Client: The target is an anaerobic benzoate catabolism transcriptional regulator from Microbacterium. What chemical problem does the site pose?

Consultant: It is a largely helical surface where exposed hydrophobic side chains lie beside charged ones. A binder must cover the oily part without stranding the neighbouring charges. All structures and outcomes here are computed, not measured.

Client: The target sequence is: MVDTERSSALAHVIKTFRTEHVKMSRKELAKRSGVNESTIQKIEDGRSPNPGIFTIAAIAVELGLDVTDLLRRRTGPLRPQSLPRPAAPKSADDS

The starting minibinder is: MSIFERLIEQARNLVEKIEKKFPNKSPEARRFLKRVKRIIDRAAAAGPDSEDGPLSERRIRNILNVLKAIWESYDEFNLDFEEDQ

Predicted starting complex, target first:
């Protein structure tokens, strides 16, 4: 059985800081960070265990968290998970 | 130069470094950097003695720490940050 605290350490730290240290609703964090409220909820529920570095960074700015520590709490070691949608130079593909 | 002004300058310099290093940024990176620049500009315009001064300084410190972490982790975490062919 997986230790719930370890498997959701990122989720726990973000939710704890938001609710206990900063005392900010998820809606307000979404407004300040520019991250969708549903995305924040998924992260806090452990349903988005590997968010991109800039999603994490936006949340960290508003909560005063150490980005390096948050990156380590994700699904483990470094992954190429922060791939921007790499596309041919300016293809004008809009969908 | 005051401590607040030094923080603003450092944050702006680091944003510029990141933008120059990654000219073709992901939508998430672009959105993050635009928001950060807006926060920095608003804090600089208000100054350290405004009603938001102490909170603004804390926010600028948070921004600076985040930007440093991104910059220092570039080779370790996200070599695919930008892929400009």
């Amino acid at each position: 059985m997986v230790d719930t605290e370890r498997s959701s350490a990122l989720a726990h730290v973000i939710k704890t800081f938001r609710t206990e240290h900063v005392k900010m609703s998820r809606k307000e964090l979404a407004k300040r960070s520019g991250v969708n409220e549903s995305t924040i909820q998924k992260i806090e529920d452990g349903r988005s265990p590997n968010p991109g570095i800039f999603t994490i960074a936006a949340i960290a700015v508003e909560l005063g968290l150490d980005v390096t520590d948050l990156l380590r709490r994700r699904t483990g070691p470094l992954r190429p998970q922060s791939l921007p949608r790499p596309a041919a130079p300016k293809s004008a593909d809009d969908s | 130069m005051s401590i607040f002004e030094r923080l603003i300058e450092q944050a702006r310099n680091l944003v510029e470094k990141i933008e120059k290093k990654f000219p073709n940024k992901s939508p998430e990176a672009r959105r993050f950097l635009k928001r950060v620049k807006r926060i920095i500009d608003r804090a600089a315009a208000a100054g350290p003695d405004s009603e938001d001064g102490p909170l603004s300084e804390r926010r600028i410190r948070n921004i600076l720490n985040v930007l440093k972490a991104i910059w220092e982790s570039y080779d370790e975490f996200n070599l695919d940050f930008e892929e400009d062919q």

How do they meet?

Consultant: Through the binder's second and third helices. Its Ala29, Phe32, Ile63, Val66, Ala69 and Ile70 cover a patch formed by target Phe54, Ala57, Ala58, Val61 and Val67, while its Arg35 and Asn62 hydrogen-bond to the target's backbone. This design is the parent sequence until a variant outranks it.

Client: What happens with A29E/F32W/N62L/E83M?

Consultant: Predicted binding is greatly reduced, and no reliable pose emerges. In the parent, binder Ala29 and Phe32 both lie against target Phe54. A charge and a larger ring may fit poorly there, and leucine lacks the polar side chain of binder Asn62. Their individual effects can't be separated.

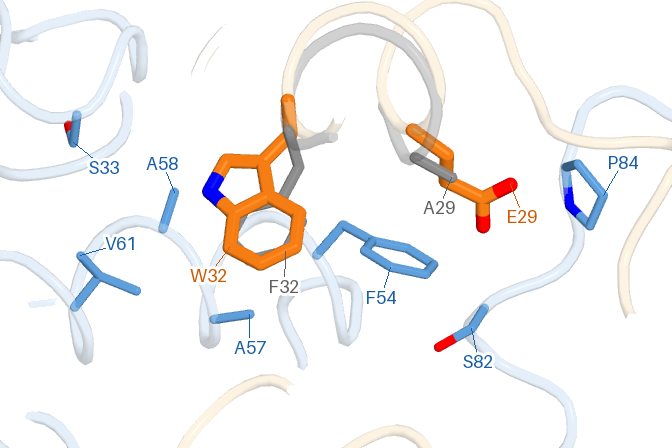
F32W and A29E, overlaid on the parent pose near target Phe54, Ala57, Ala58 and Val61, with old side chains gray, new ones orange and target residues blue. Only one of the repeated predictions is pictured each time, with dashes for its possible hydrogen bonds; the text goes by what most predictions agree on, which may be fewer bonds.

Client: And F32I/V66F/A69V/E76P?

Consultant: This variant is far inferior by the score, again without a dependable pose. Binder Val66 and Ala69 normally sit against target Val67, so enlarging both could crowd the interface. The step also removes the ring at binder position 32 and puts proline into the third helix, either of which might contribute.

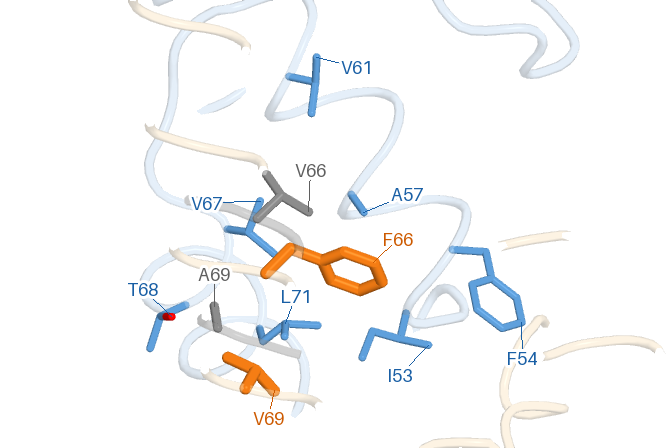
V66F and A69V beside target Ala57, Val61 and Val67.

Client: How does F32Y/N62K/I63F/D80W fare?

Consultant: It is expected to reduce affinity sharply, and the binder can't be placed with confidence. Binder Phe32, Asn62 and Ile63 all touch target Val61 in the parent, so larger replacements may compete for room. Binder Asp80 only grazes the target's tail.

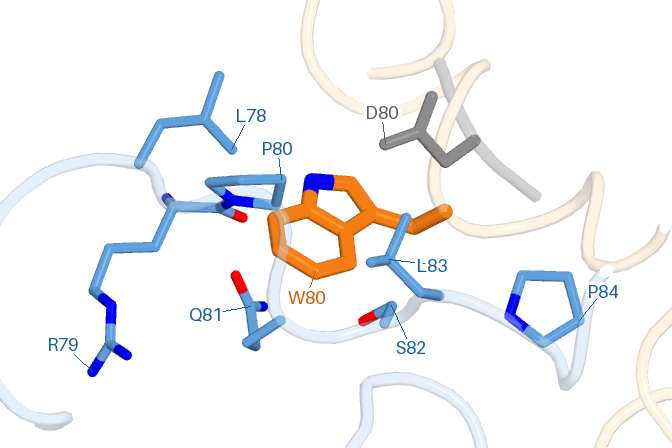
D80W, overlaid on the parent pose near target Pro80, Ser82 and Pro84.

Client: What about S26M alone?

Consultant: Predicted binding is essentially unchanged. Ser26, in a binder loop, only brushes target Phe54, whereas methionine rests against it. The pose shifts and brings binder Ile18 onto that ring too, but the extra contact yields no clear gain, so serine stays.

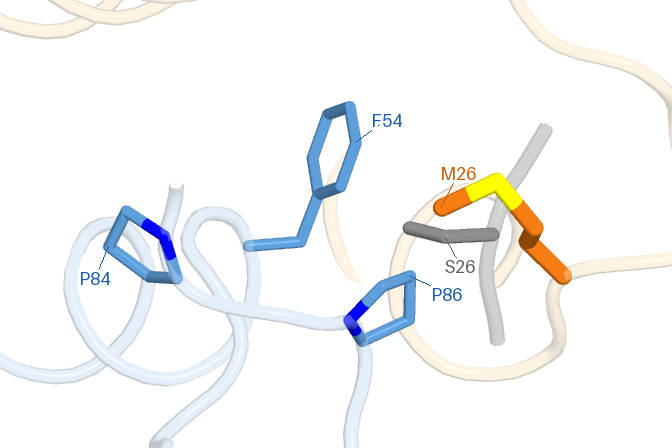
S26M beside target Phe54, Pro84 and Pro86.

Client: What does F32Y/V66I/E76A/F81W do?

Consultant: It is inferior by the score. Binder Tyr32 keeps the same partners as phenylalanine, so tyrosine can be accommodated there. In the shifted pose, however, binder Ile66 loses target Val61 and binder Trp81 no longer reaches target Phe54. Those losses may outweigh a new salt bridge from binder Arg35 to target Glu62.

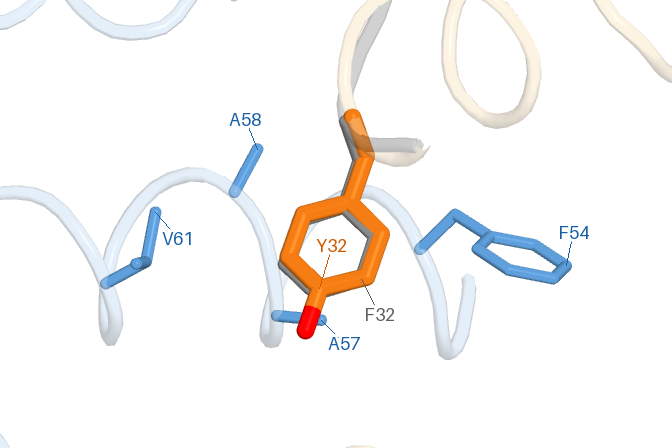
F32Y beside target Phe54, Ala57, Ala58 and Val61, with the parent overlaid on the new pose.

Client: And E16D/F22Y/R35M/E83A?

Consultant: Predicted binding is reduced. Binder Arg35 donates hydrogen bonds to the backbone of target Lys31, Arg32 and Ser33, at a helix end where carbonyls tend to be exposed. Methionine lies against target Ser33, Ala58 and Val61 but can't supply those bonds. That is a plausible cause, since the other mutated positions hardly touch the target, though this step doesn't isolate it.

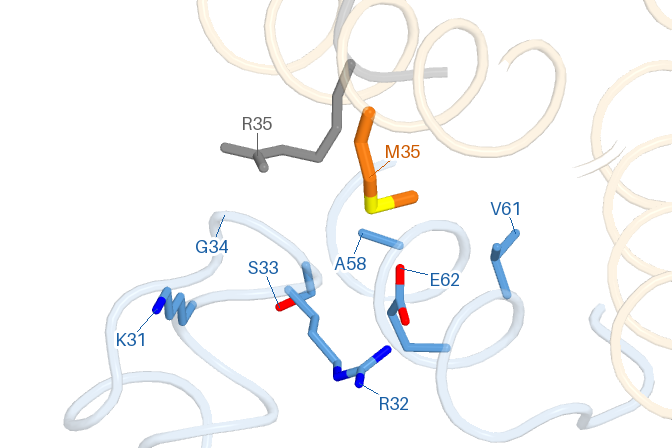
R35M among target Lys31, Arg32, Ser33, Ala58 and Val61.

Client: What comes of F32A/I70M/F77M/E82K?

Consultant: A large drop in affinity is expected, with no trustworthy pose. Alanine strips away the binder's Phe32 ring, which spans target Phe54, Ala57, Ala58 and Val61. The binder side chains touching target Phe54 from position 70 and Leu71 from position 77 also become flexible methionines. Together these probably erode the hydrophobic fit.

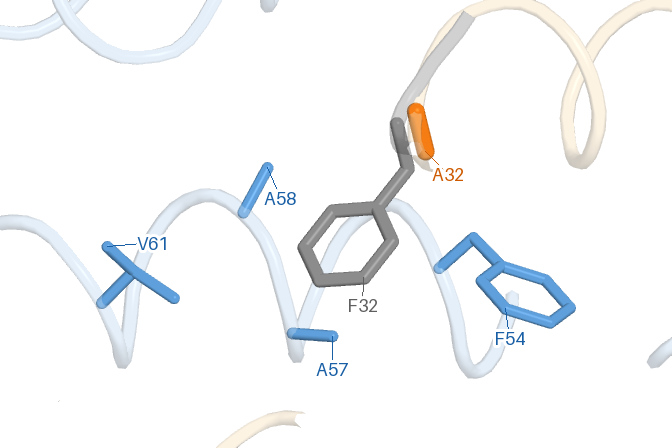
F32A, overlaid on the parent pose near target Phe54, Ala57, Ala58 and Val61.

Client: How about S26L?

Consultant: The score stays about level. Binder Leu26 makes no lasting contact, although the pose adjusts and binder Ile70 gains target Ile53 and Ala57. As with methionine, a hydrophobic residue in this loop offers no evident advantage, and the parent stands.

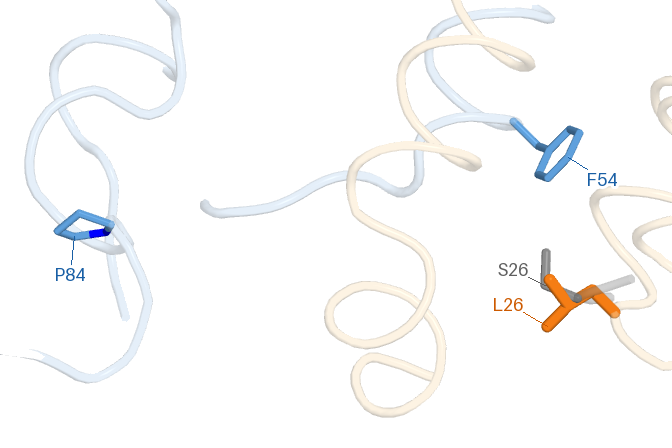
S26L near target Phe54 and Pro84.

Client: And N78G?

Consultant: Predicted binding is about the same. Asn78, in the binder's third helix, merely skims target Ser82, and glycine gives up that touch. The pose moves and binder Ile70 picks up target Ile53. The asparagine appears to contribute little, but the mutation isn't adopted.

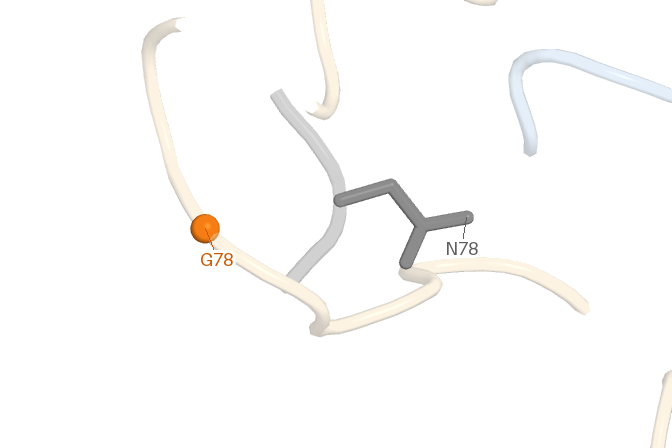
N78G, with the parent overlaid on the new pose and no target residue close enough to draw.

Client: What does I70A do?

Consultant: It is expected to reduce affinity greatly. Binder Ile70 packs against target Phe54, whereas alanine has no stable contact, and the pose shifts. Since this is a lone mutation, the loss belongs to position 70, which apparently needs enough hydrocarbon to reach across the interface.

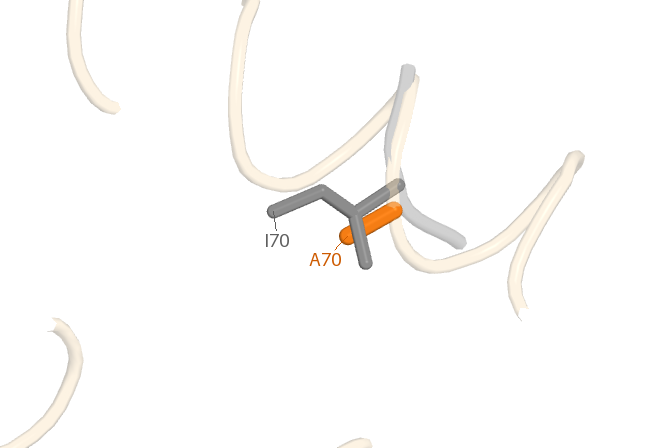
I70A, with the parent overlaid on the new pose and no target residue within drawing range.

Client: And I39K?

Consultant: Predicted binding is improved. Ile39, in the binder's second helix, is barely in contact with target Glu62. Lysine forms a salt bridge with that glutamate and a hydrogen bond to the backbone of target Arg32, so a long, positive side chain seems better suited to this polar edge. The gain comes even though the shifted pose costs binder Arg59 its own bridge to Glu62 and binder Ile63 its packing on target Val61. I39K joins the parent sequence.

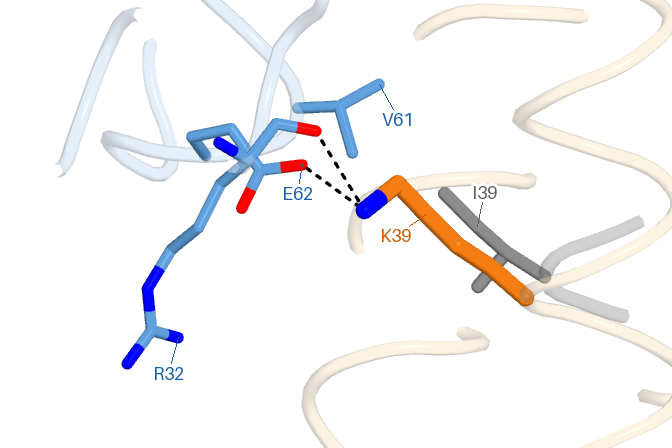
I39K beside target Arg32, Val61 and Glu62.

Client: What happens with R35L on that parent?

Consultant: The variant is inferior by the score. Leucine can't make the hydrogen bonds from binder Arg35 to the backbone of target Lys31, Arg32 and Ser33, and it only grazes the surface. New contacts elsewhere don't compensate. Together with the methionine variant, this suggests that the helix end wants a hydrogen-bond donor.

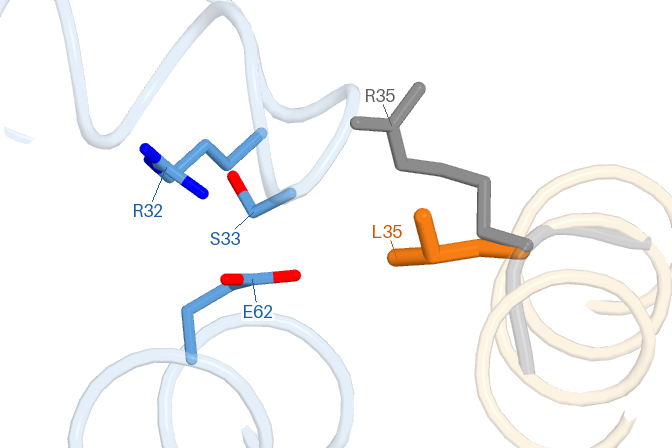
R35L near target Arg32, Ser33 and Glu62, with the parent overlaid on the new pose.

Client: How does A29I compare?

Consultant: Predicted binding is reduced. Isoleucine at binder position 29 touches target Phe54 just as alanine does, but the pose shifts: binder Val66 loses target Ala60, while binder Lys39 gains target Val61. The bulkier side chain may be nudging the helices out of their preferred fit.

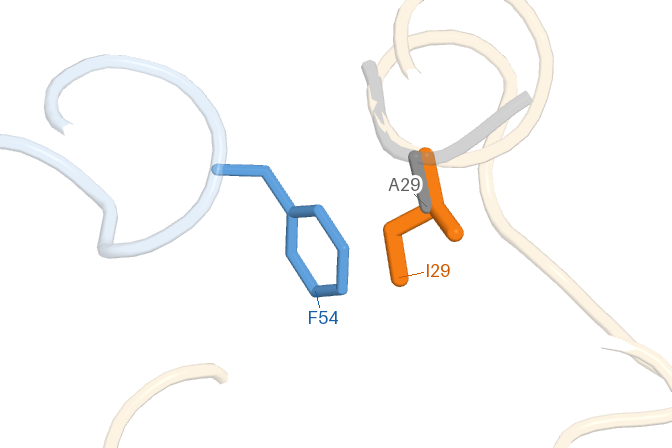
A29I beside target Phe54, with the parent overlaid on the new pose.

Client: And N62A?

Consultant: It is expected to reduce affinity. In the current parent, binder Asn62 only lightly touches target Val61 and Gly64, and alanine does the same. The contacts don't explain this result.

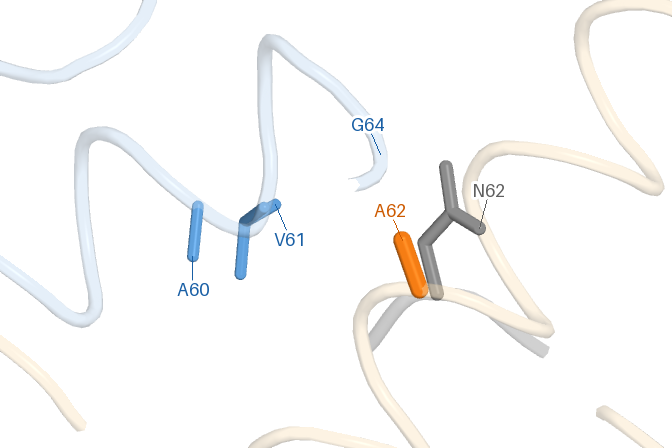
N62A near target Ala60, Val61 and Gly64.

Client: What about N62H/F77Y/F81R/E82L?

Consultant: This combination is superior by the score. Binder His62 hydrogen-bonds to the backbone of target Ala60 and settles against Val61 and Gly64. Binder Tyr77 exchanges phenylalanine's contact with target Ile53 for a hydrogen bond to target Arg85. Binder positions 81 and 82 make no persistent contact before or after.

In the adjusted pose, binder Arg31 bonds to the backbone of target Gly34, binder Ile70 gains target Ile53, and binder Arg59 no longer sits near the like charge of target Arg32. The added hydrogen bonds and eased repulsion may all help, but no one mutation can be credited. The whole set enters the parent sequence.

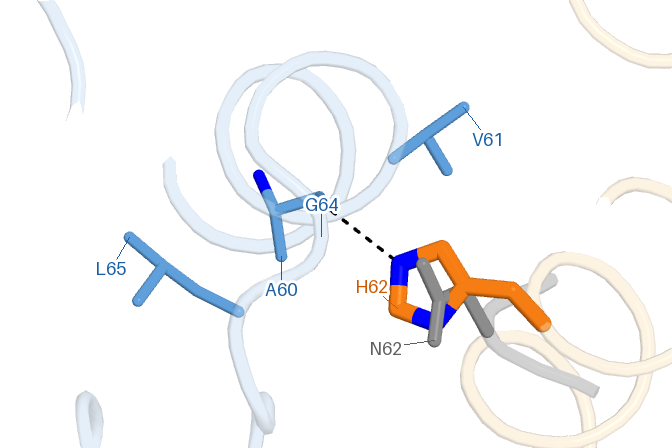
N62H beside target Ala60, Val61, Gly64 and Leu65.

Client: And K39Y/I63V/I70F/R81P?

Consultant: Predicted binding is greatly reduced, and no convincing pose is found. Tyrosine can't reproduce the salt bridge from binder Lys39 to target Glu62. Phenylalanine may not fit where binder Ile70 nestles among target Ile53, Phe54 and Ala57, and proline could disturb the third helix. Binder Ile63 has little contact to lose. The parent is kept.

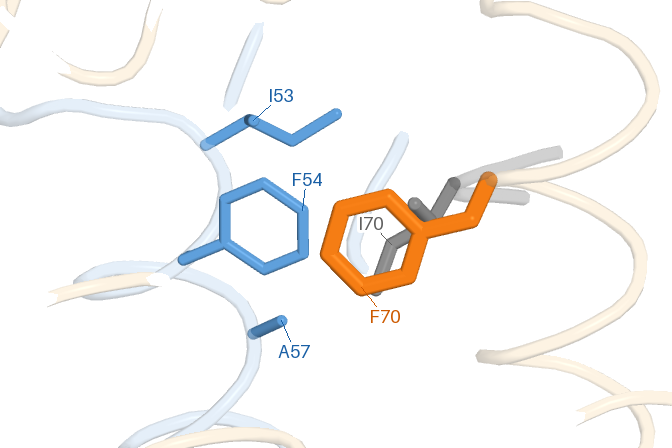
I70F, overlaid on the parent pose near target Ile53, Phe54 and Ala57.

Client: Which design comes out best overall?

Consultant: The one carrying I39K/N62H/F77Y/F81R/E82L. It is far superior to the start by the score, and its interface is modelled with confidence.

Its sequence is: MSIFERLIEQARNLVEKIEKKFPNKSPEARRFLKRVKRKIDRAAAAGPDSEDGPLSERRIRHILNVLKAIWESYDEYNLDRLEDQ

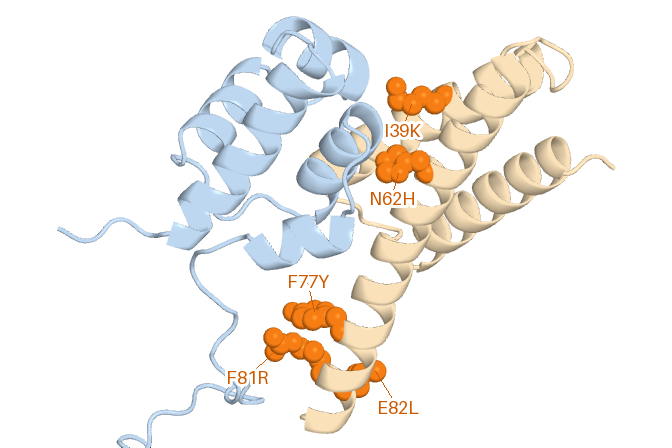
The final complex, with the target pale blue, the binder pale orange and side chains that differ from the start shown as orange spheres.

Client: So what does this target want from a binder?

Consultant: The predictions favor a closely fitted hydrophobic centre with polar contacts around it. In the centre, binder Ile70 covers target Ile53, Phe54 and Ala57, and small Ala29 adjoins Phe54. Binder Phe32 lies across target Phe54, Ala57 and Ala58, while compact Val66 and Ala69 meet target Val67, though these binder positions are tested only in combinations.

At the rim, they favor binder Arg35 donating to the target backbone at Lys31, and positive Lys39 facing target Glu62. Polar rings at binder positions 62 and 77, reaching target Ala60 and Arg85, are favored as part of a group.

They argue against shrinking binder Ile70 or Asn62 to alanine, putting isoleucine at 29, making 35 hydrophobic, or reshaping several central side chains at once. Extra hydrophobic bulk at loop position 26 brings no predicted benefit.